An arginine, the last of three lined up along one helix, marks a site where positive charge meets a run of nonpolar side chains. It belongs to our target, a Complex 1 LYR protein domain-containing protein from the Closterium peracerosum-strigosum-littorale complex.

Target sequence: MPPPAPAQVLSLYRTLLREARRFQNYNIRHYAARRIHEGFAENRGMADPVKVEAAYEEGVRSLAVVRRQVVVCNMYAAPQPSVMEVDQPMARHSS

Our starting binder is a nanobody: QVQLVESGGGLVQAGGSLRLSCTASGYISEIDIMAWYRQAPGKERELVAAILSGGKPLYADSVKGRFTISRDNTKNTVSLQMDSLKPEDTAVYYCNAFTADIRYPPTQDFWGQGTQVTVSS

All structures and binding effects here are model predictions, not experimental findings. Numbering is sequential along each chain, with no antibody scheme. Every change is made to the binder, and each step builds on, and is compared with, the best design so far.

We begin in CDR3 with N to W at position 96 and Q to H at position 108. The starting design has no reliable placement on the target, so its contacts are unknown. How does the variant compare?

Result: It probably underperforms the start, which we keep. Its placement is also uncertain, so contacts cannot tell us why.

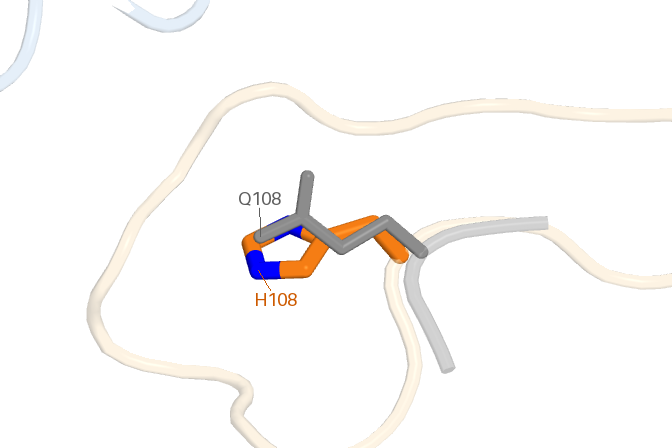
Q to H at position 108, with the old binder overlaid on the new pose, the old side chain gray and the new orange; target residues, blue in close-ups, are too distant to appear. Throughout, dashed lines are the polar contacts of just the one model drawn; the description keeps to bonds found in a majority of the models.

Take L to M at position 52, in CDR2, with F to Y at position 98, in CDR3, neither having known contacts. Is that a gain, a loss or neutral?

Result: Neutral, by prediction. The binder remains unplaced, and the start stands.

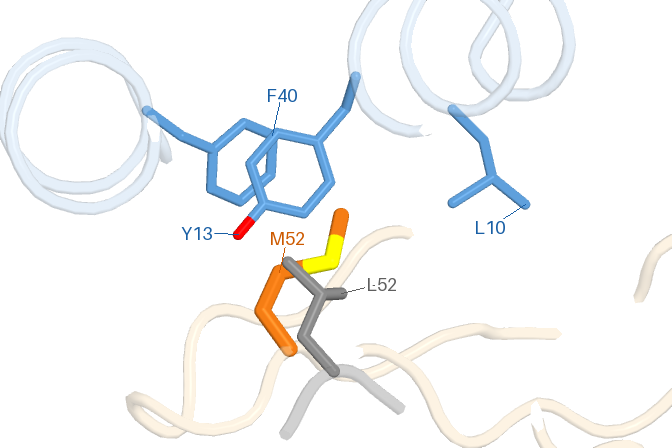
L to M at position 52, with target L10, Y13 and F40.

Would S to K at position 53, in CDR2, with Q to L at position 108 loosen the binder's grip?

Result: No, its predicted grip stays about the same. No dependable pose emerges, and we keep neither change.

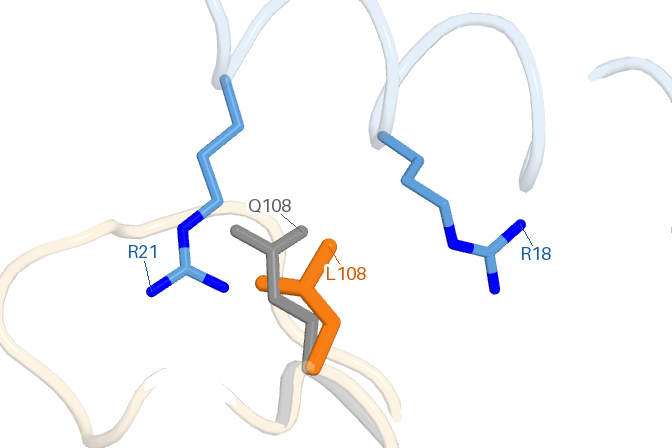
Q to L at position 108, with target R18 and R21 and the old binder overlaid on the new pose.

Still without contacts to guide us, consider K to M at position 56 and P to I at position 57, in CDR2. Is the pair worth pursuing?

Result: Yes, it is predicted to bind far better and becomes the best design so far. A credible pose appears, with M56 against target F40, E42 and V52, and I57 grazing target A47. Methionine plausibly suits this largely nonpolar patch better than charged lysine, while removing proline may free the backbone. This step cannot separate the two effects.

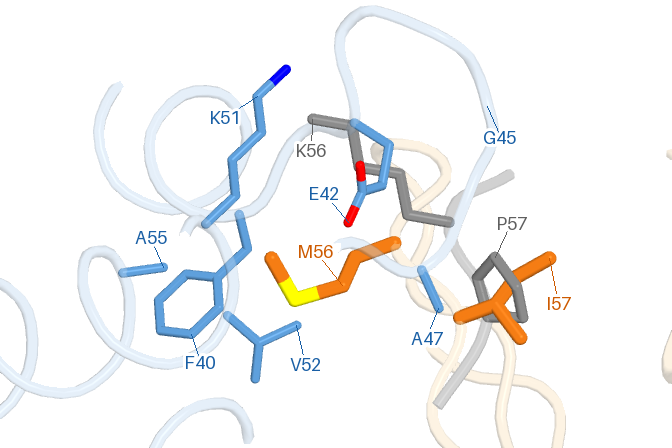
K to M at position 56 and P to I at position 57, with target F40, E42, A47 and V52 and the old binder overlaid on the new pose.

In CDR3, I102 rests on target R21 and R29, while T107 has no lasting contact. What happens to affinity with I to F at position 102 and T to A at position 107?

Result: Predicted affinity rises, and both changes carry forward. F102 keeps those partners and adds target H30, while A107 settles against target R21. That arginine trades a hydrogen bond with binder Q108 for bonds to the backbone of binder A100 and D101. Binder I57 also reaches target G45. A broad ring and a smaller side chain may together fit the loop around the arginine.

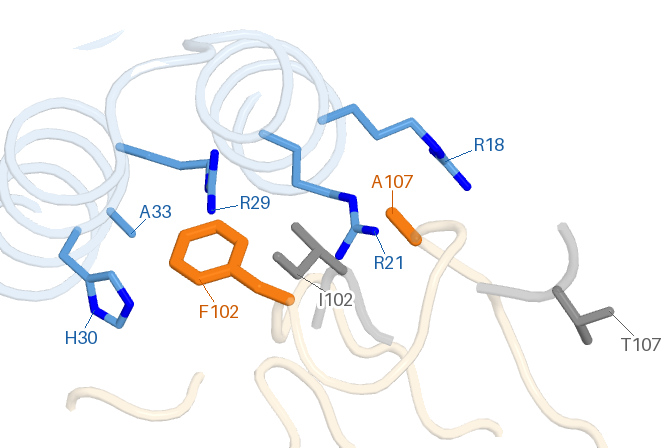
I to F at position 102 and T to A at position 107, with target R18, R21, R29 and H30.

Binder L58 lies against target V9, L10 and V52, and T99 in CDR3 has no steady partner. Is the binder worse after L to M at position 58 and T to I at position 99?

Result: No, it is predicted to bind better, and we keep both. M58 additionally reaches target P6, while I99 still lacks a partner. Backbone hydrogen bonds form from binder G54 to target E42 and from binder Y104 to target R21, and I57 settles onto target A47. Methionine's reach is a likely reason, though I99 could help shape its loop.

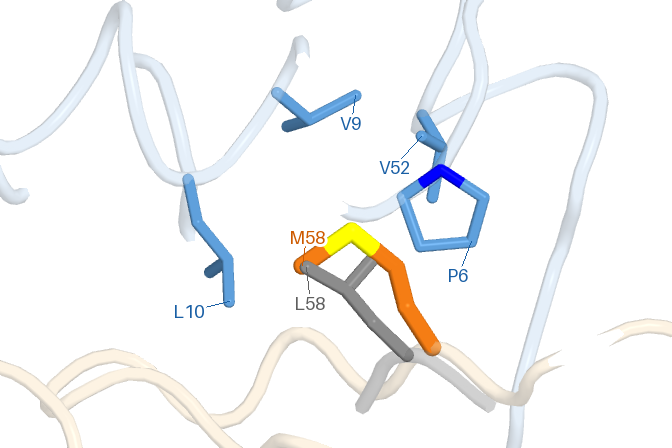
L to M at position 58, with target P6, V9, L10 and V52.

Binder Y104 bonds to target R21 through its backbone, and P105 only brushes that arginine. How does the design fare with Y to L at position 104 and P to S at position 105?

Result: It probably matches the best design so far, which stays. Both contacts persist, perhaps because neither depends much on the side chain.

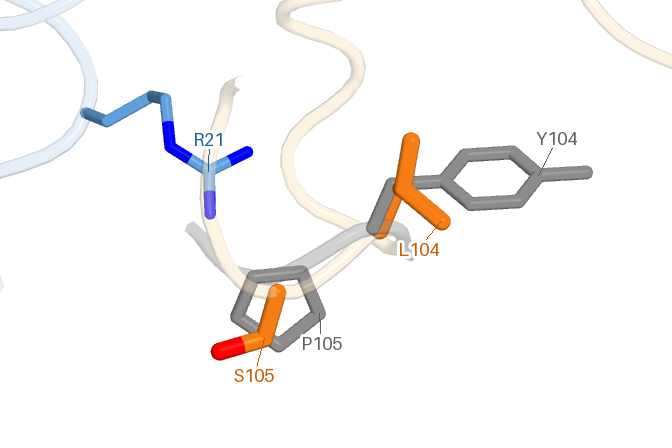
Y to L at position 104 and P to S at position 105, with target R21.

Binder N96 hydrogen-bonds to target R14, while A107 touches target R21 and bonds through its backbone to target R18. Do N to Y at position 96 and A to S at position 107 bring a gain, a loss or neither?

Result: A large predicted loss, so both are dropped. Y96 still bonds to target R14, but S107 loses its contacts. Target R21 loses the backbone bonds from binder A100 and D101, and F102 leaves target H30, although S53 gains a bond to target H37. Either added bulk or added polarity may unsettle CDR3.

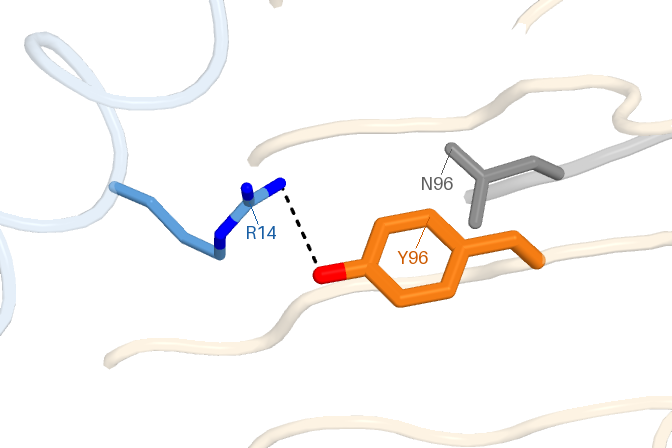
N to Y at position 96, with target R14.

Binder A50 touches target L10, and F102 spans target R21, R29 and H30. Would A to V at position 50 with F to G at position 102 cost grip?

Result: Yes, the predicted grip loosens greatly, and we keep neither. V50 still meets target L10, but G102 only skims target R21, and CDR2 loses contacts with target A47 and V52. Removing the ring probably sacrifices packing, and valine may also crowd its surroundings.

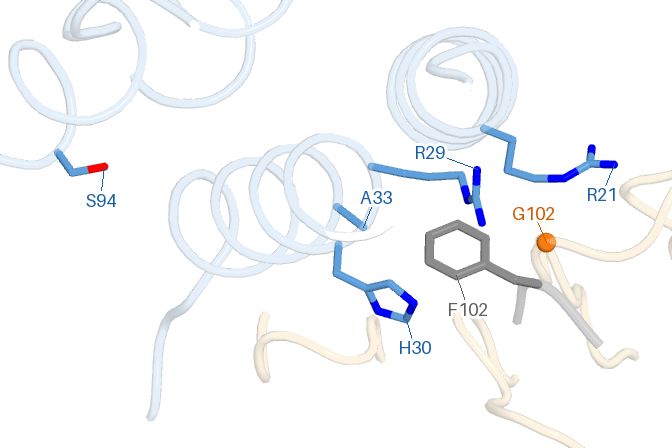
F to G at position 102, with target R21, R29, H30 and A33.

Binder F98 lies across target R14, L17 and R18, and D109 forms a salt bridge with target R14. Are F to E at position 98 and D to E at position 109 worth pursuing?

Result: No, predicted binding is far worse. Yet E98 forms salt bridges with target R14 and R18, E109 keeps its bridge, and binder D32 swaps target H37 for a bridge to target R21. Arginines offer a surface to pack against as well as a charge, and exposed salt bridges may not repay the loss of a ring.

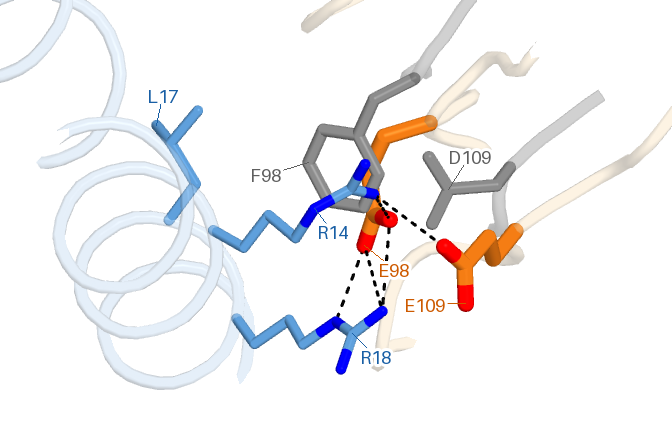
F to E at position 98 and D to E at position 109, with target R14, L17 and R18.

Return to N96, bonded to target R14, and F102, against target R21, R29 and H30. How does affinity respond to N to A at position 96 with F to I at position 102?

Result: Predicted affinity falls sharply, and the pair is discarded. A96 has no stable contact, and I102 keeps target R29 and H30 but misses R21. Either loss could matter, and CDR2 sheds contacts too.

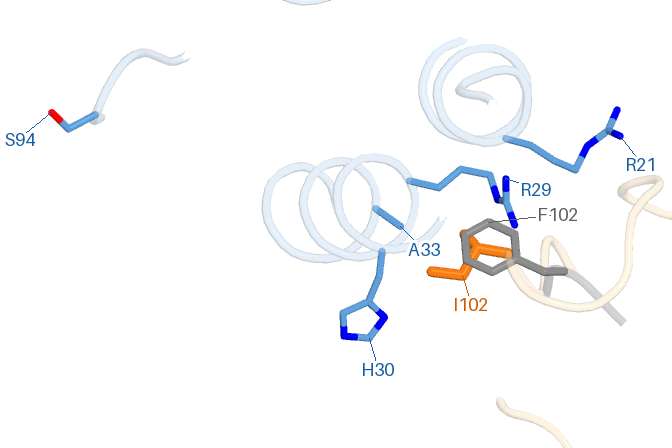
F to I at position 102, with target R21, R29, H30 and A33.

In CDR1, I33 nestles against target L10, Y13 and R14, while in CDR3 the D101 backbone bonds to target R21. Is the binder worse after I to M at position 33 and D to E at position 101?

Result: Yes, it is predicted to bind far worse, so neither stays. M33 misses target Y13, and E101 replaces the backbone bond with a salt bridge. New hydrogen bonds form elsewhere, but CDR2 loses packing on target A47 and V52. The longer side chains may disturb a close fit.

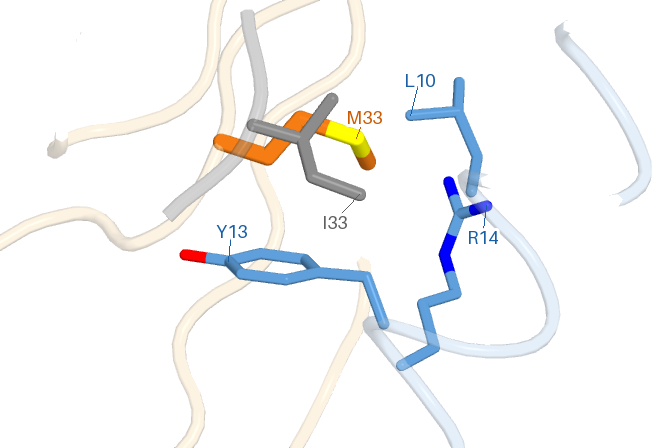
I to M at position 33, with target L10, Y13 and R14.

Binder M56 now sits among target F40, V52 and A55, and A107 meets target R18 and R21. How does a variant with M to K at position 56 and A to T at position 107 compare?

Result: It probably underperforms by a wide margin and is set aside. The binder can no longer be placed reliably. Charge on a nonpolar patch is a plausible cause, though threonine may contribute.

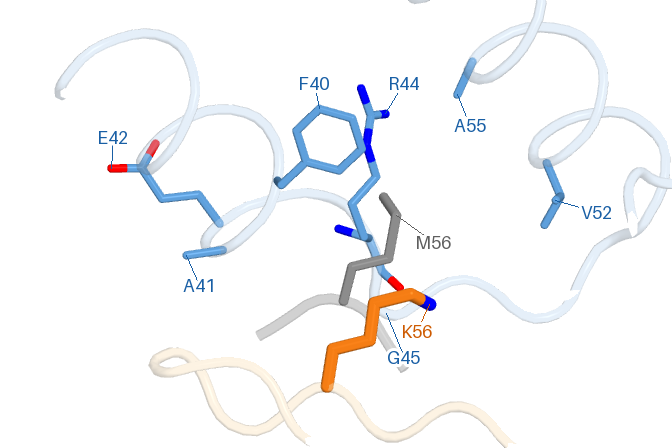
M to K at position 56, with target F40, E42, V52 and A55.

Binder M58 covers target P6, V9, L10 and V52. Is M to L at position 58, with A to T at position 107 beside target R18 and R21, a gain, a loss or neutral?

Result: A large loss in the model, so neither is kept. L58 reaches only target V9 and L10, T107 loses its contacts, and F102 leaves target H30. Both changes may cost packing. The pose survives with T107 here, suggesting that lysine helps to erase it in the previous step.

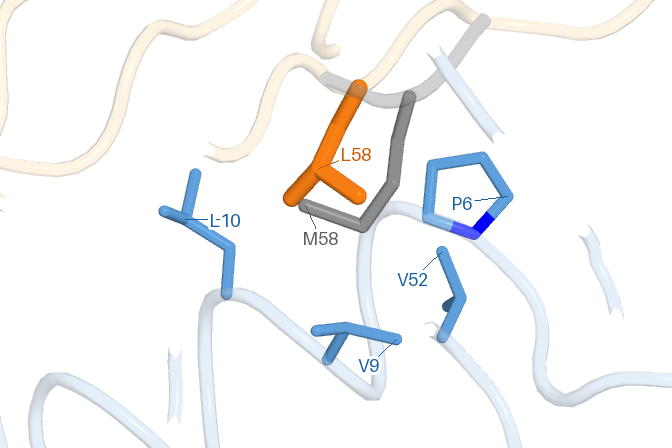
M to L at position 58, with target P6, V9, L10 and V52.

Binder Y59 leans on target A47, and the Y104 backbone bonds to target R21. Would Y to F at position 59 with Y to L at position 104 weaken the grip?

Result: Yes, the predicted grip loosens, and both tyrosines stay. F59 moves to target M46, and L104 merely grazes target R21. Since L104 is tolerated alongside S105, suspicion falls on the hydroxyl lost at position 59, but that change is not tested alone.

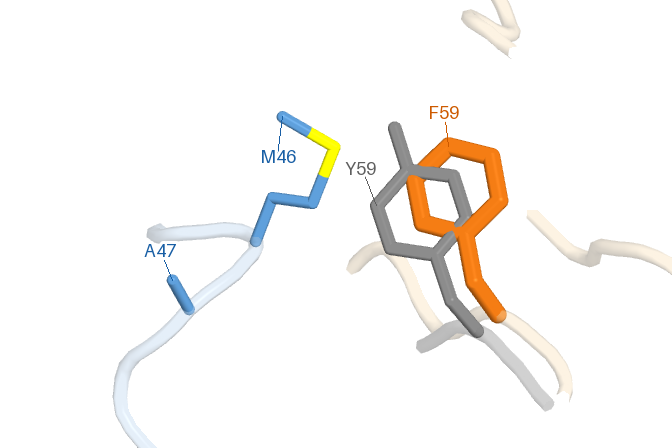
Y to F at position 59, with target M46 and A47.

Binder L52 rests against the rings of target Y13 and F40. Is L to D at position 52 worth pursuing, together with Y to L at position 104 beside target R21?

Result: No, it is predicted to bind far worse. The pose shifts: D52 touches and hydrogen-bonds to target Y13 but leaves F40, and L104 loses its backbone bond. Binder S53 and G54 lose their bonds to target Y13 and E42, respectively. Burying a carboxylate beside aromatic rings is probably costly.

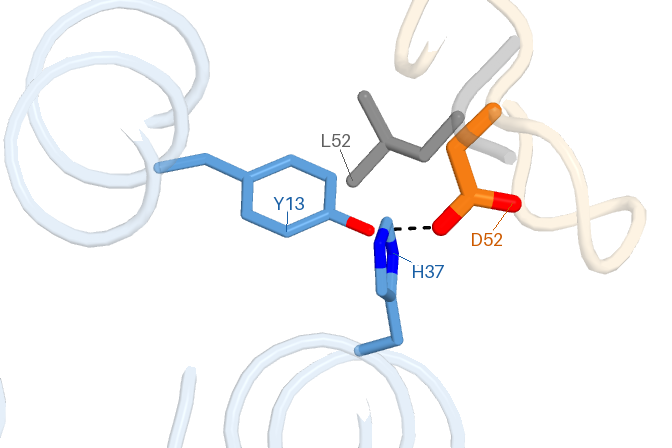
L to D at position 52, with target Y13 and H37 and the old binder overlaid on the new pose.

The overall best design comes from the sixth step and carries M56, I57, M58, I99, F102 and A107. It has a confidently modelled interface and is predicted to bind far better than the start.

Its sequence is: QVQLVESGGGLVQAGGSLRLSCTASGYISEIDIMAWYRQAPGKERELVAAILSGGMIMYADSVKGRFTISRDNTKNTVSLQMDSLKPEDTAVYYCNAFIADFRYPPAQDFWGQGTQVTVSS

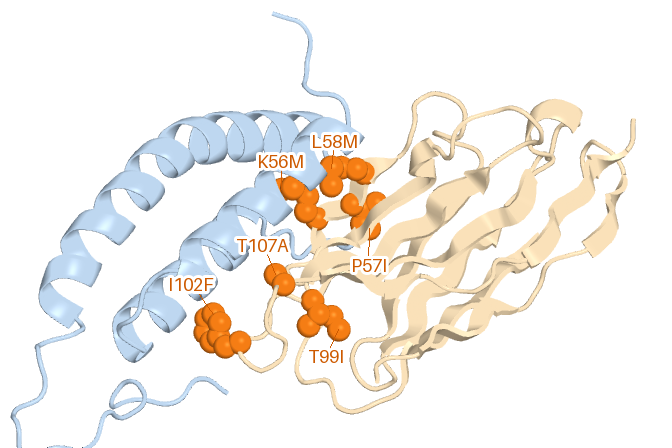
The final complex, with the target pale blue, the binder pale orange and side chains that differ from the start as orange spheres.

So what does this target want? The changes come in pairs, so credit to any one position is an inference. In CDR2, the predictions favor nonpolar side chains: leucine at 52 against target Y13 and F40, methionine at 56 against target F40, V52 and A55, and methionine at 58 reaching from target P6 to V52. Binder I57 and Y59 cover the loop around target A47, while I33 in CDR1 fits against target L10, Y13 and R14.

In CDR3, they favor phenylalanines at 98 and 102 lying against the target's arginines, a small alanine at 107, and a backbone placed to hydrogen-bond with target R18 and R21. The short polar side chains of binder N96 and D109 attend to target R14. The predictions argue against charge at 52 or 56, losing either phenylalanine ring, enlarging 107, or giving up close packing for salt bridges simply because the target carries positive charge.